# Designing a nanobody against a DUF1840 domain-containing protein

How does a binder grip a helical surface where greasy side chains lie among charged and polar ones? It has to cover leucine, valine and alanine while leaving glutamate, lysine and glutamine with water or a suitable partner. That is the problem this site on a DUF1840 domain-containing protein poses for a 118-residue nanobody. All structures and binding effects here are computed, and none has been measured.

Target sequence: MLITFKSKSSPTVMMYLEHAQRIMDLWKKSPTRGVITAAEAPQALALLEQEVALSKLHPEVDAEHAAHSHPHDLPDDGEDVALADKQKVAFAQRAFPLLEMLRAAKTEGEDIIWGV

Starting nanobody: QVQLVESGGGLVQPGGSLRLSCVDSRSILSDYVSNWYRQAPGKERELVAALTILGGAGYADSVKGRFTISRDNAKNTVYLQMRDLKPEDTAVYYCNLEVLSSRRTEPWGQGTQVTVSS

In silico complex, binder last:
């Protein structure tokens, strides 16, 4: 299932549910349909930033999550110890476009929607 | 001009304590994730502690329970309190401010040397 995030001024962000679920749990939002309002955007951004920043300290957890992830953005073969180091930033890489959208939403006073 | 200045390092015996300081002249600490990294000779730089905008603190497993990150926004300073220091903590320690939604990178400062030896 592909989750599509939209806002007025930012490029569309697409994410498979298996990656988006971690984020939806942080925000306590449904993955099927929802909104981050302009008023909610600062807190939503801060929560996602916290999860990303702290995830970089525990690469073993991120490697496990990434090993089970669907590689929507790029194919990967996913088989090696060097992959574990690459995987410790996998959540940060996947979250980065949404972090950019949230920062723009905070600055511009925009809503973010999904599941039209 | 980059203005993160680390200080507080030194030579200590195993089991000793040090408090590192990182001063930011721009007065913007509350808008950033604050990180401490360290780099031992011949090793890659590693993240050891992070303090988020929400005040969440995290630590690498190798230092958890011994190191504490904090910040004082009035003094524009991030601290790393290090206790129960071990020889493997010997490294140059660097602070770094991070905006996770930005492609801008802050240049590294000179760092502060911590040496733990008997």
């Amino acid at each position: 299932m592909l989750i599509t995030f939209k806002s007025k001024s930012s490029p569309t962000v697409m994410m498979y549910l298996e990656h988006a679920q971690r984020i939806m749990d942080l925000w306590k939002k449904s993955p099927t349909r929802g909104v981050i309002t302009a008023a909610e955007a600062p807190q939503a951004l801060a929560l996602l930033e916290q999860e990303v920043a702290l995830s970089k300290l525990h690469p073993e957890v991120d490697a496990e999550h990434a090993a089970h992830s669907h590689p929507h953005d790029l194919p990967d073969d996913g088989e090696d110890v060097a992959l574990a180091d690459k995987q410790k930033v996998a959540f940060a890489q996947r979250a980065f476009p949404l972090l950019e959208m949230l920062r723009a939403a905070k600055t511009e006073g925009e809503d973010i929607i999904w599941g039209v | 001009q980059v203005q993160l200045v680390e200080s507080g390092g030194g030579l200590v015996q195993p089991g000793g304590s040090l408090r590192l300081s990182c001063v930011d002249s721009r007065s913007i600490l509350s808008d950033y994730v604050s990180n401490w990294y360290r780099q031992a000779p011949g090793k890659e730089r590693e993240l050891v502690a992070a303090l988020t905008i929400l005040g969440g603190a995290g630590y690498a497993d190798s230092v958890k329970g011994r190191f504490t990150i904090s910040r004082d926004n009035a003094k524009n300073t991030v601290y790393l309190q290090m206790r129960d220091l071990k020889p493997e903590d010997t490294a140059v320690y660097y602070c770094n401010l991070e905006v996770l939604s930005s492609r801008r990178t802050e240049p590294w400062g000179q760092g502060t040397q911590v040496t733990v030896s008997s």

Residues are numbered sequentially along each chain, without an antibody numbering scheme. At the start, the binder's CDR2 loop lies against target Ala46, Leu47, Gln50 and Leu54, while CDR3 reaches target Glu49, Val52, Ala53, Lys56 and a stretch from Phe96 to Arg103. Every substitution is in the binder, and each trial is compared with the reference, the best design so far.

Trial 1. What does Leu100Gly do in CDR3? Prediction: binding is reduced. Binder Leu100 rests on target Glu49, Val52 and Ala53, whereas the glycine variant cannot be placed with confidence. Removing the side chain probably uncovers this largely nonpolar patch and loosens the loop. The starting design remains the reference.

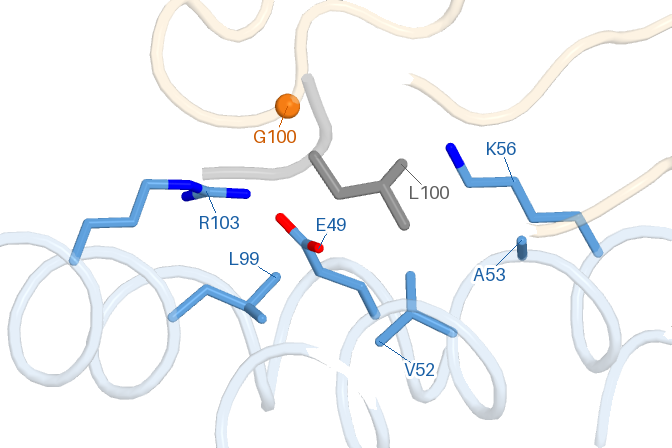
Leu100Gly near target Glu49, Val52 and Ala53, with the old side chain gray, the new one orange and target residues blue. In every panel, a dashed line is a polar contact in that particular model; the description keeps to bonds found in a majority of the models.

Trial 2. What follows from Tyr59Gly in CDR2? Prediction: the modelled interaction gets stronger. Tyrosine and glycine both only graze target Leu57 and His58, but binder Ala50 now settles against Leu57. Losing a ring that contributes little contact may let this part of the binder sit better. This variant becomes the reference.

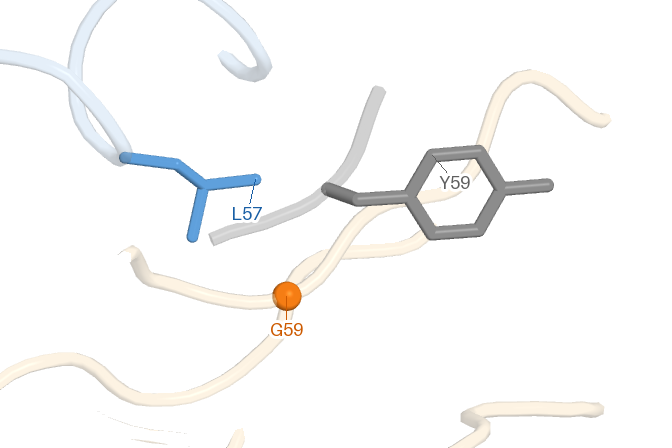
Tyr59Gly beside target Leu57.

Trial 3. How does Gly59Arg + Arg103Lys, spanning CDR2 and CDR3, fare? Prediction: binding is reduced. Binder Arg59 gains a backbone hydrogen bond to target His58. Binder Lys103 still leans on target Phe96 but lacks the arginine's salt bridge to target Glu100. Either substitution could be responsible, and neither is kept.

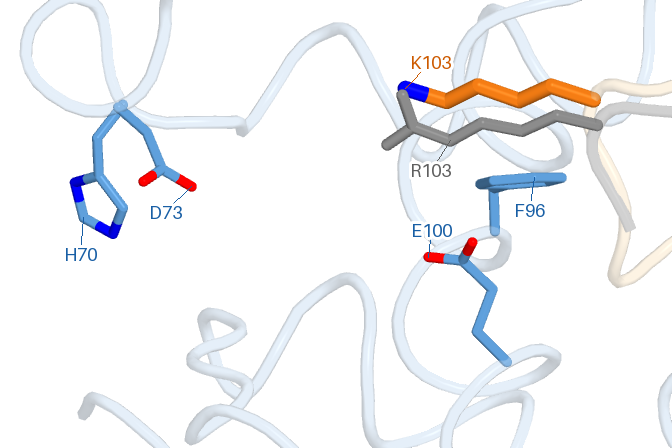
Arg103Lys with target Phe96, Glu100, His70 and Asp73.

Trial 4. What about Gly58Asp + Leu100Tyr, in CDR2 and CDR3? Prediction: the modelled interaction gets much weaker, and no reliable pose emerges. In the reference, binder Gly58 skims target Leu54 and Leu57, and binder Leu100 covers target Glu49, Val52 and Ala53. A charge beside leucines or an oversized ring could each disturb the fit. Both are dropped.

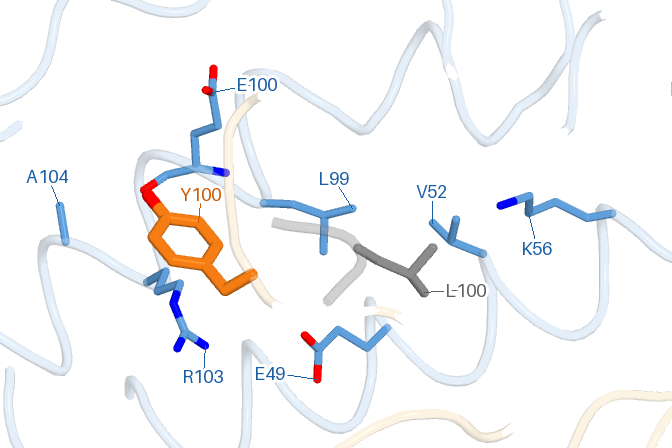
Leu100Tyr laid onto the earlier design's pose, near target Glu49, Val52 and Lys56.

Trial 5. What happens with Leu100Ile + Ser102Glu, both in CDR3? Prediction: binding is improved. Binder Ile100 keeps the leucine's contacts with target Glu49, Val52 and Ala53. Binder Glu102 lies against target Arg103, an opposite charge, where serine only brushed target Phe96. Between them, binder Ser101 gains backbone and side-chain hydrogen bonding to target Glu49. The loop seems better seated, though the credit cannot be divided. Both substitutions enter the reference.

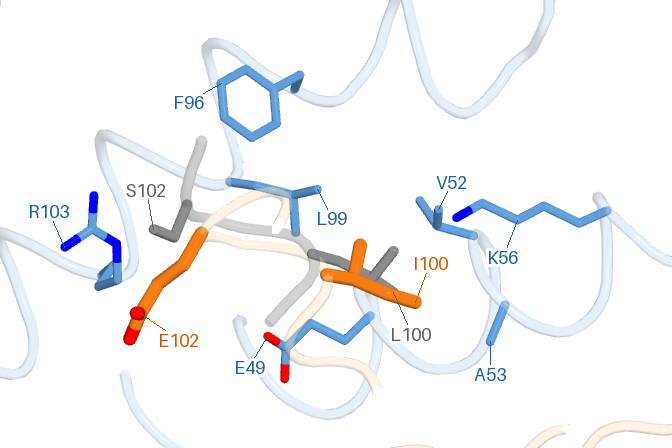
Leu100Ile + Ser102Glu with target Glu49, Val52, Ala53, Phe96 and Arg103.

Trial 6. How does the interface respond to Leu54His in CDR2? Prediction: binding is greatly reduced. Binder Leu54 nestles against target Ala46, Leu47 and Gln50, while histidine retains only Ala46. A flat, polar ring appears to be a poor replacement for a branched hydrocarbon on this patch. Leucine stays.

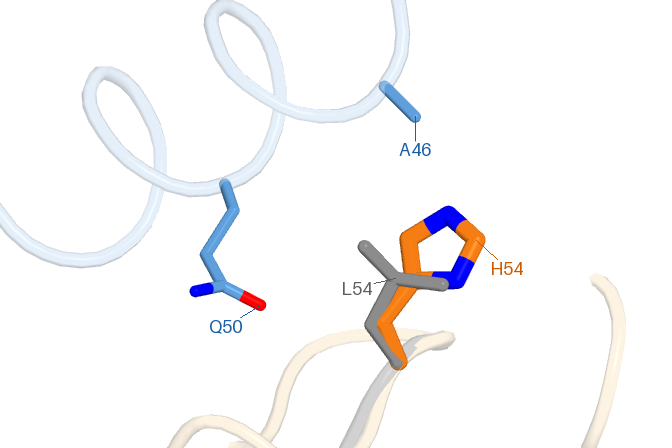
Leu54His near target Ala46 and Gln50, with the old binder laid onto the new pose.

Trial 7. Where does Gly58Arg + Ser101Glu, in CDR2 and CDR3, take the design? Prediction: a far weaker modelled interaction, with no dependable pose. Glutamate would put a negative charge where binder Ser101 hydrogen-bonds to the acidic target Glu49. Arginine would add bulk and charge near target Leu54 and Leu57. Both are plausible causes, and the reference stands.

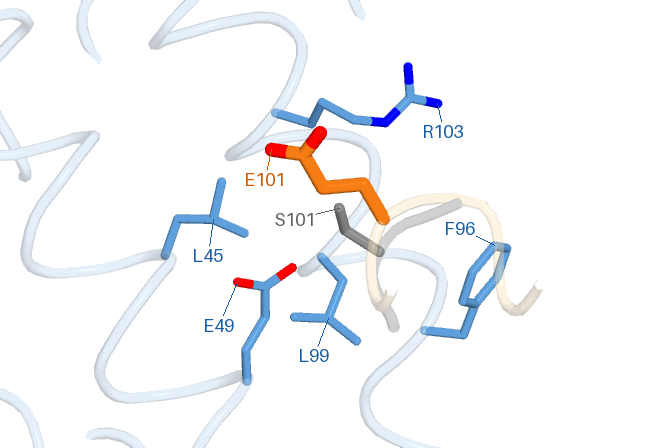
Ser101Glu laid onto the earlier design's pose, near target Glu49 and Arg103.

Trial 8. What comes of the CDR3 pair Ile100Met + Ser101Asp? Prediction: binding is sharply reduced. Of isoleucine's three target partners, methionine keeps only Val52. Binder Asp101 loses the serine's hydrogen bonds to target Glu49 and merely grazes Phe96, and binder Glu102 leaves target Arg103. The whole loop tip seems displaced, and the pair is set aside.

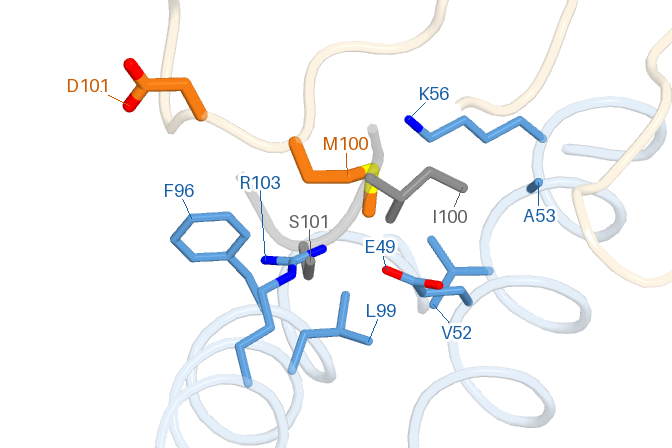
Ile100Met + Ser101Asp with target Glu49, Val52, Ala53, Phe96 and Arg103.

Trial 9. What is the effect of Gly59Leu + Glu102Lys, in CDR2 and CDR3? Prediction: the modelled interaction gets weaker. Binder Lys102 still touches target Arg103 but now brings like charges together. Binder Leu59, like glycine, hardly reaches target Leu57 and His58, and binder Ala50 loses its contact with Leu57. Repulsion is a reasonable suspect, though it is not tested alone. The reference is retained.

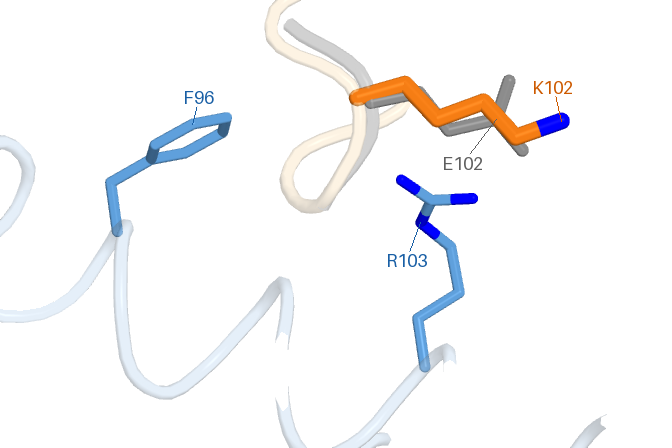
Glu102Lys with target Phe96 and Arg103.

Trial 10. How does CDR2 take Leu54Glu + Gly58Met? Prediction: binding is greatly reduced, and the binder's placement is uncertain. Glutamate would bring a carboxylate to the patch that leucine covers on target Ala46, Leu47 and Gln50, and burying an unpaired charge is costly. Methionine might also crowd target Leu54 and Leu57. Neither is carried forward.

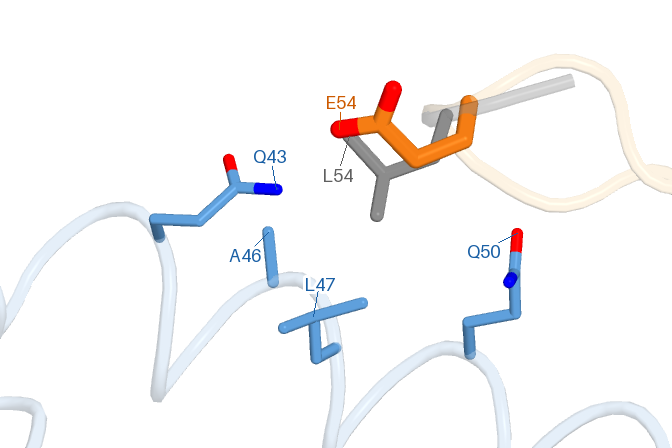
Leu54Glu laid onto the earlier design's pose, near target Ala46, Leu47 and Gln50.

Trial 11. What does Ile53Tyr change in CDR2? Prediction: binding is essentially unchanged. Binder Ile53 only brushes target Glu49, whereas tyrosine hydrogen-bonds to it and rests on target Ala46. The new contacts bring no evident gain, perhaps because an exposed hydrogen bond simply replaces one to water. The reference keeps isoleucine.

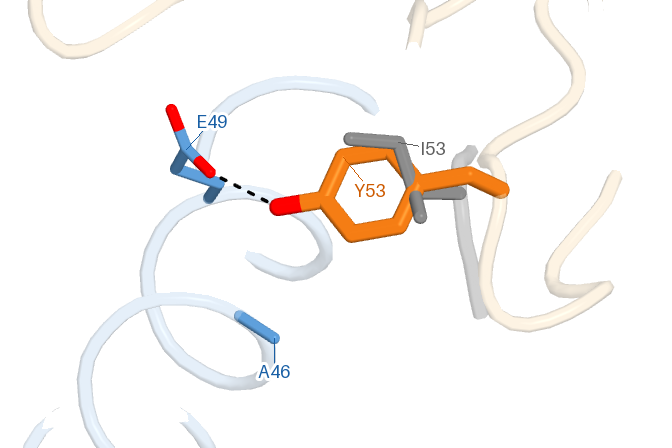
Ile53Tyr with target Ala46 and Glu49.

Trial 12. And Gly59Met + Arg103Gly, in CDR2 and CDR3? Prediction: the modelled interaction stays about as strong. Binder Met59 remains at the fringe of target Leu57 and His58, and binder Gly103 gives up most of the arginine's contact with target Phe96. Binder Ala50 also leaves Leu57, and the framework's Asp61 loses a hydrogen bond to His58. These losses do not explain a level result, and they caution against crediting Ala50 alone for trial 2. The reference stands.

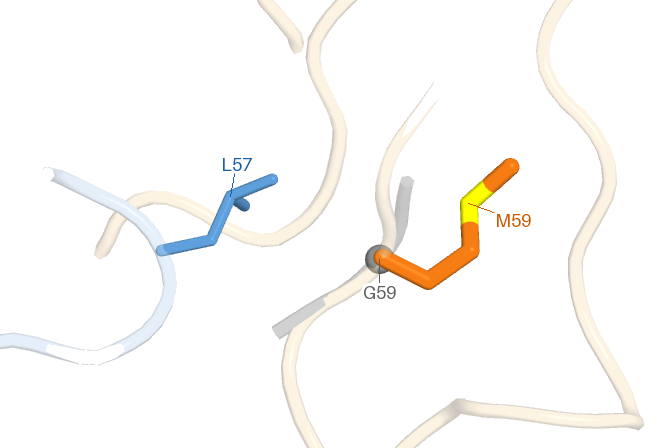
Gly59Met beside target Leu57.

Trial 13. What does Ser101Asp do on its own in CDR3? Prediction: binding is greatly reduced. Aspartate forms a salt bridge with target Arg103, but it also sits close to target Glu49, where serine had hydrogen bonds. Binder Ile100 loses target Val52 and Ala53, and binder Glu102 loses Arg103. Repulsion from Glu49 probably shifts the loop, and this substitution could by itself account for trial 8. Serine stays.

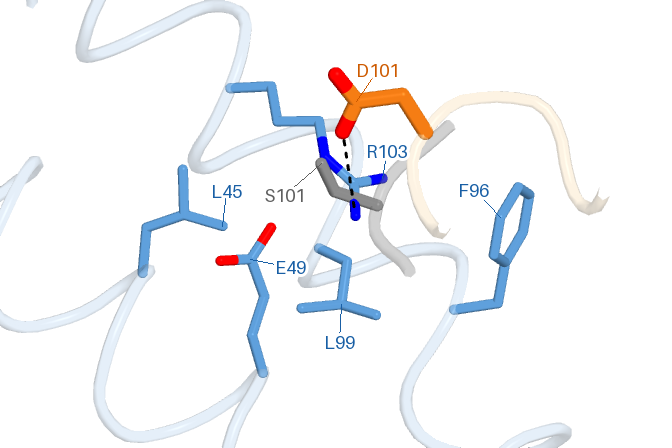
Ser101Asp with target Glu49, Arg103, Leu45 and Leu99.

Trial 14. How does Gly55Ala + Ile100Val, in CDR2 and CDR3, compare? Prediction: binding is about the same. Binder Ala55, like glycine, scarcely meets target Gln50. Binder Val100 holds target Glu49 and Val52 but no longer reaches Ala53. A slightly shorter branched side chain seems tolerated, at least in this pairing. The reference does not change.

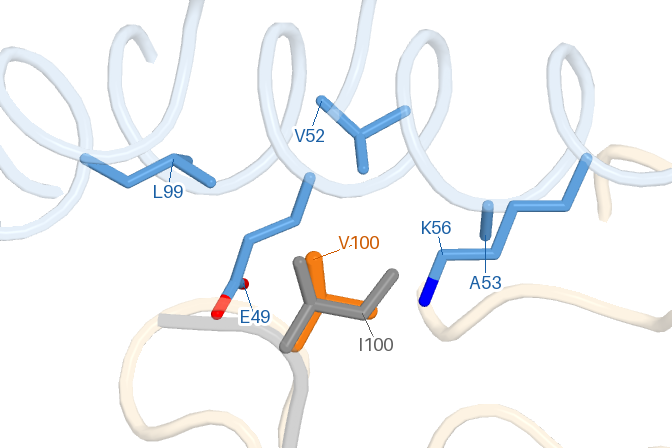
Ile100Val with target Glu49, Val52 and Ala53.

Trial 15. What results from Gly56Ile + Ser101His, in CDR2 and CDR3? Prediction: the modelled interaction gets weaker. Binder Ile56 lies against target Gln50 in place of glycine's backbone hydrogen bond. Binder His101 preserves the hydrogen bonds to target Glu49 and also touches Leu45, but binder Glu102 loses target Arg103. The larger ring may push its neighbor away, though either substitution could carry the cost. Both are dropped.

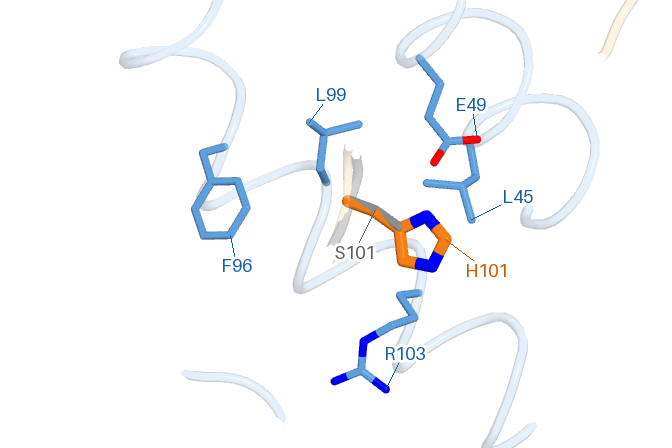
Ser101His with target Leu45, Glu49 and Arg103.

Trial 16. What difference does Ser101Thr, one added methyl group in CDR3, make? Prediction: binding is reduced. Threonine touches target Glu49 but has neither the serine's hydrogen bonds to it nor the contact with target Arg103. Branching next to the backbone may spoil the geometry, so a hydroxyl alone seems insufficient. The reference keeps serine.

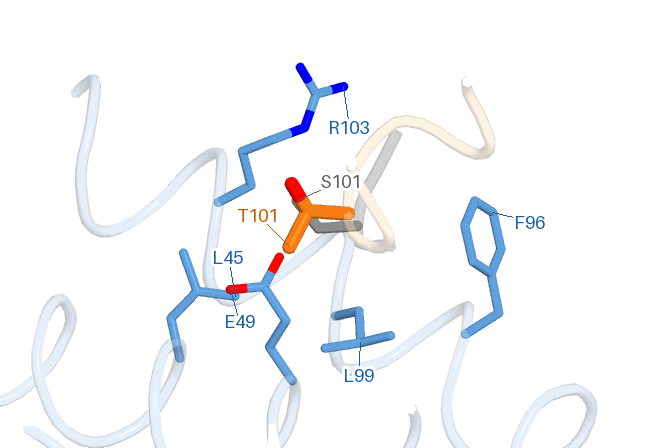
Ser101Thr with target Glu49, Leu99 and Arg103.

Trial 17. What happens when CDR3 carries Arg103Gly alone? Prediction: binding is effectively unchanged. In this reference, binder Arg103 leans on target Phe96 without its earlier salt bridge, and glycine hardly reaches that ring. The contact appears dispensable, in agreement with trial 12. With nothing gained, arginine stays.

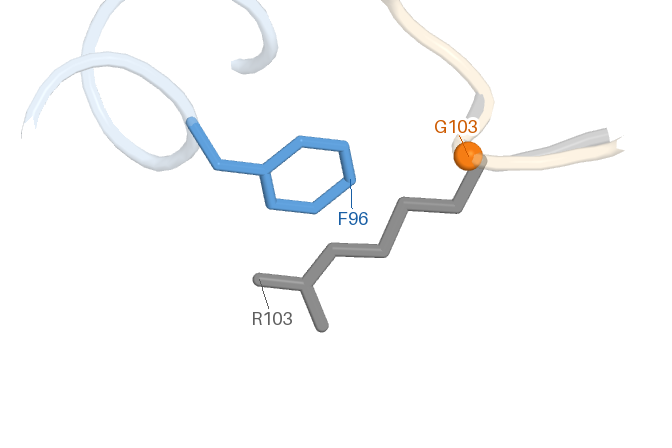
Arg103Gly beside target Phe96.

Trial 18. What does Ile53Thr + Gly56Val bring to CDR2? Prediction: the modelled interaction gets stronger. Binder Thr53 grazes target Ala46, where isoleucine grazed Glu49. Binder Val56 trades glycine's backbone hydrogen bond to target Gln50 for packing against it. That packing may help, as may a more polar residue at the rim. However, Ile56 made the same trade in trial 15, so the contacts do not settle the cause. The pair joins the reference.

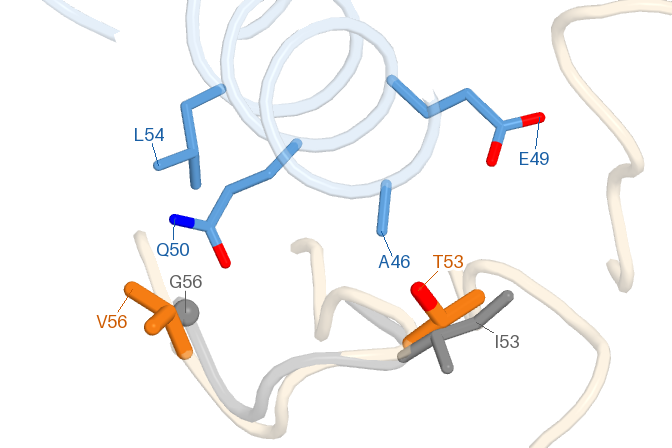
Ile53Thr + Gly56Val with target Ala46, Glu49, Gln50 and Leu54.

Trial 19. How does Gly58Trp + Gly59Trp play out in CDR2? Prediction: binding is greatly reduced, with no trustworthy pose. The two glycines pass lightly over target Leu54, Leu57 and His58. Two indole rings may be too bulky there, or may distort the binder's own backbone. Both glycines remain.

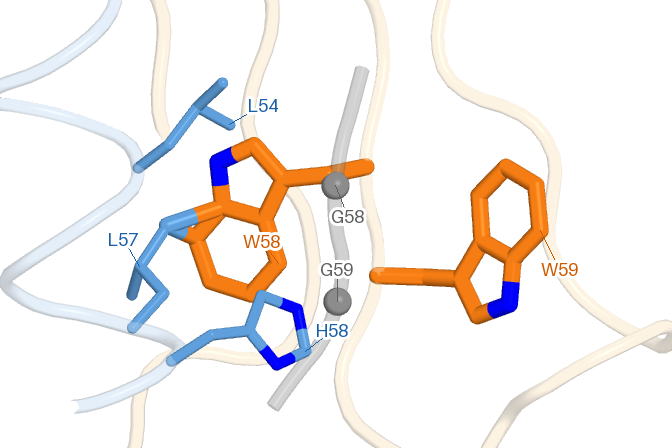
Gly58Trp + Gly59Trp with target Leu54, Leu57 and His58.

The best design overall comes from trial 18 and carries Ile53Thr + Gly56Val + Tyr59Gly + Leu100Ile + Ser102Glu. Its predicted binding is greatly improved over the start, and its interface is modelled with confidence.

Final nanobody: QVQLVESGGGLVQPGGSLRLSCVDSRSILSDYVSNWYRQAPGKERELVAALTTLGVAGGADSVKGRFTISRDNAKNTVYLQMRDLKPEDTAVYYCNLEVISERRTEPWGQGTQVTVSS

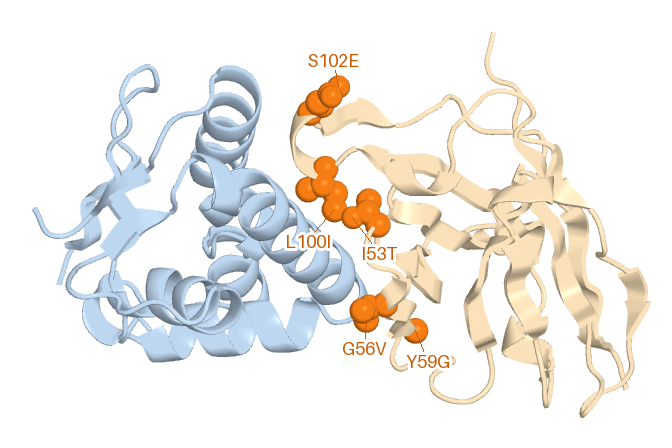
The whole final complex, with the target pale blue, the binder pale orange and side chains that differ from the start as orange spheres.

So what does this target want from a binder? The predictions favor branched hydrocarbons at two positions: leucine at binder 54, over target Ala46, Leu47 and Gln50, and isoleucine or a close relative at binder 100, over target Glu49, Val52 and Ala53. They favor serine at binder 101 to hydrogen-bond with target Glu49, and glutamate at 102, which forms a salt bridge with target Arg103 in the final model. Thr53 and Val56 are favored as a pair.

Other binder contacts persist without being tested: Val33 on target Ala53, framework Leu47 on target Lys56 and Leu57, Thr52 hydrogen-bonded to target Gln50, and Glu98 paired with target Lys56. Binder position 103 appears tolerant.

The predictions disfavor histidine or charge at binder 54, glycine at 100, every tested replacement for Ser101, especially an acid, and probably a positive charge at 102. They favor glycine over tyrosine at 59. Glycine is also the safest choice at 58, since every variant replacing it lacks a reliable pose, although each carries a second substitution.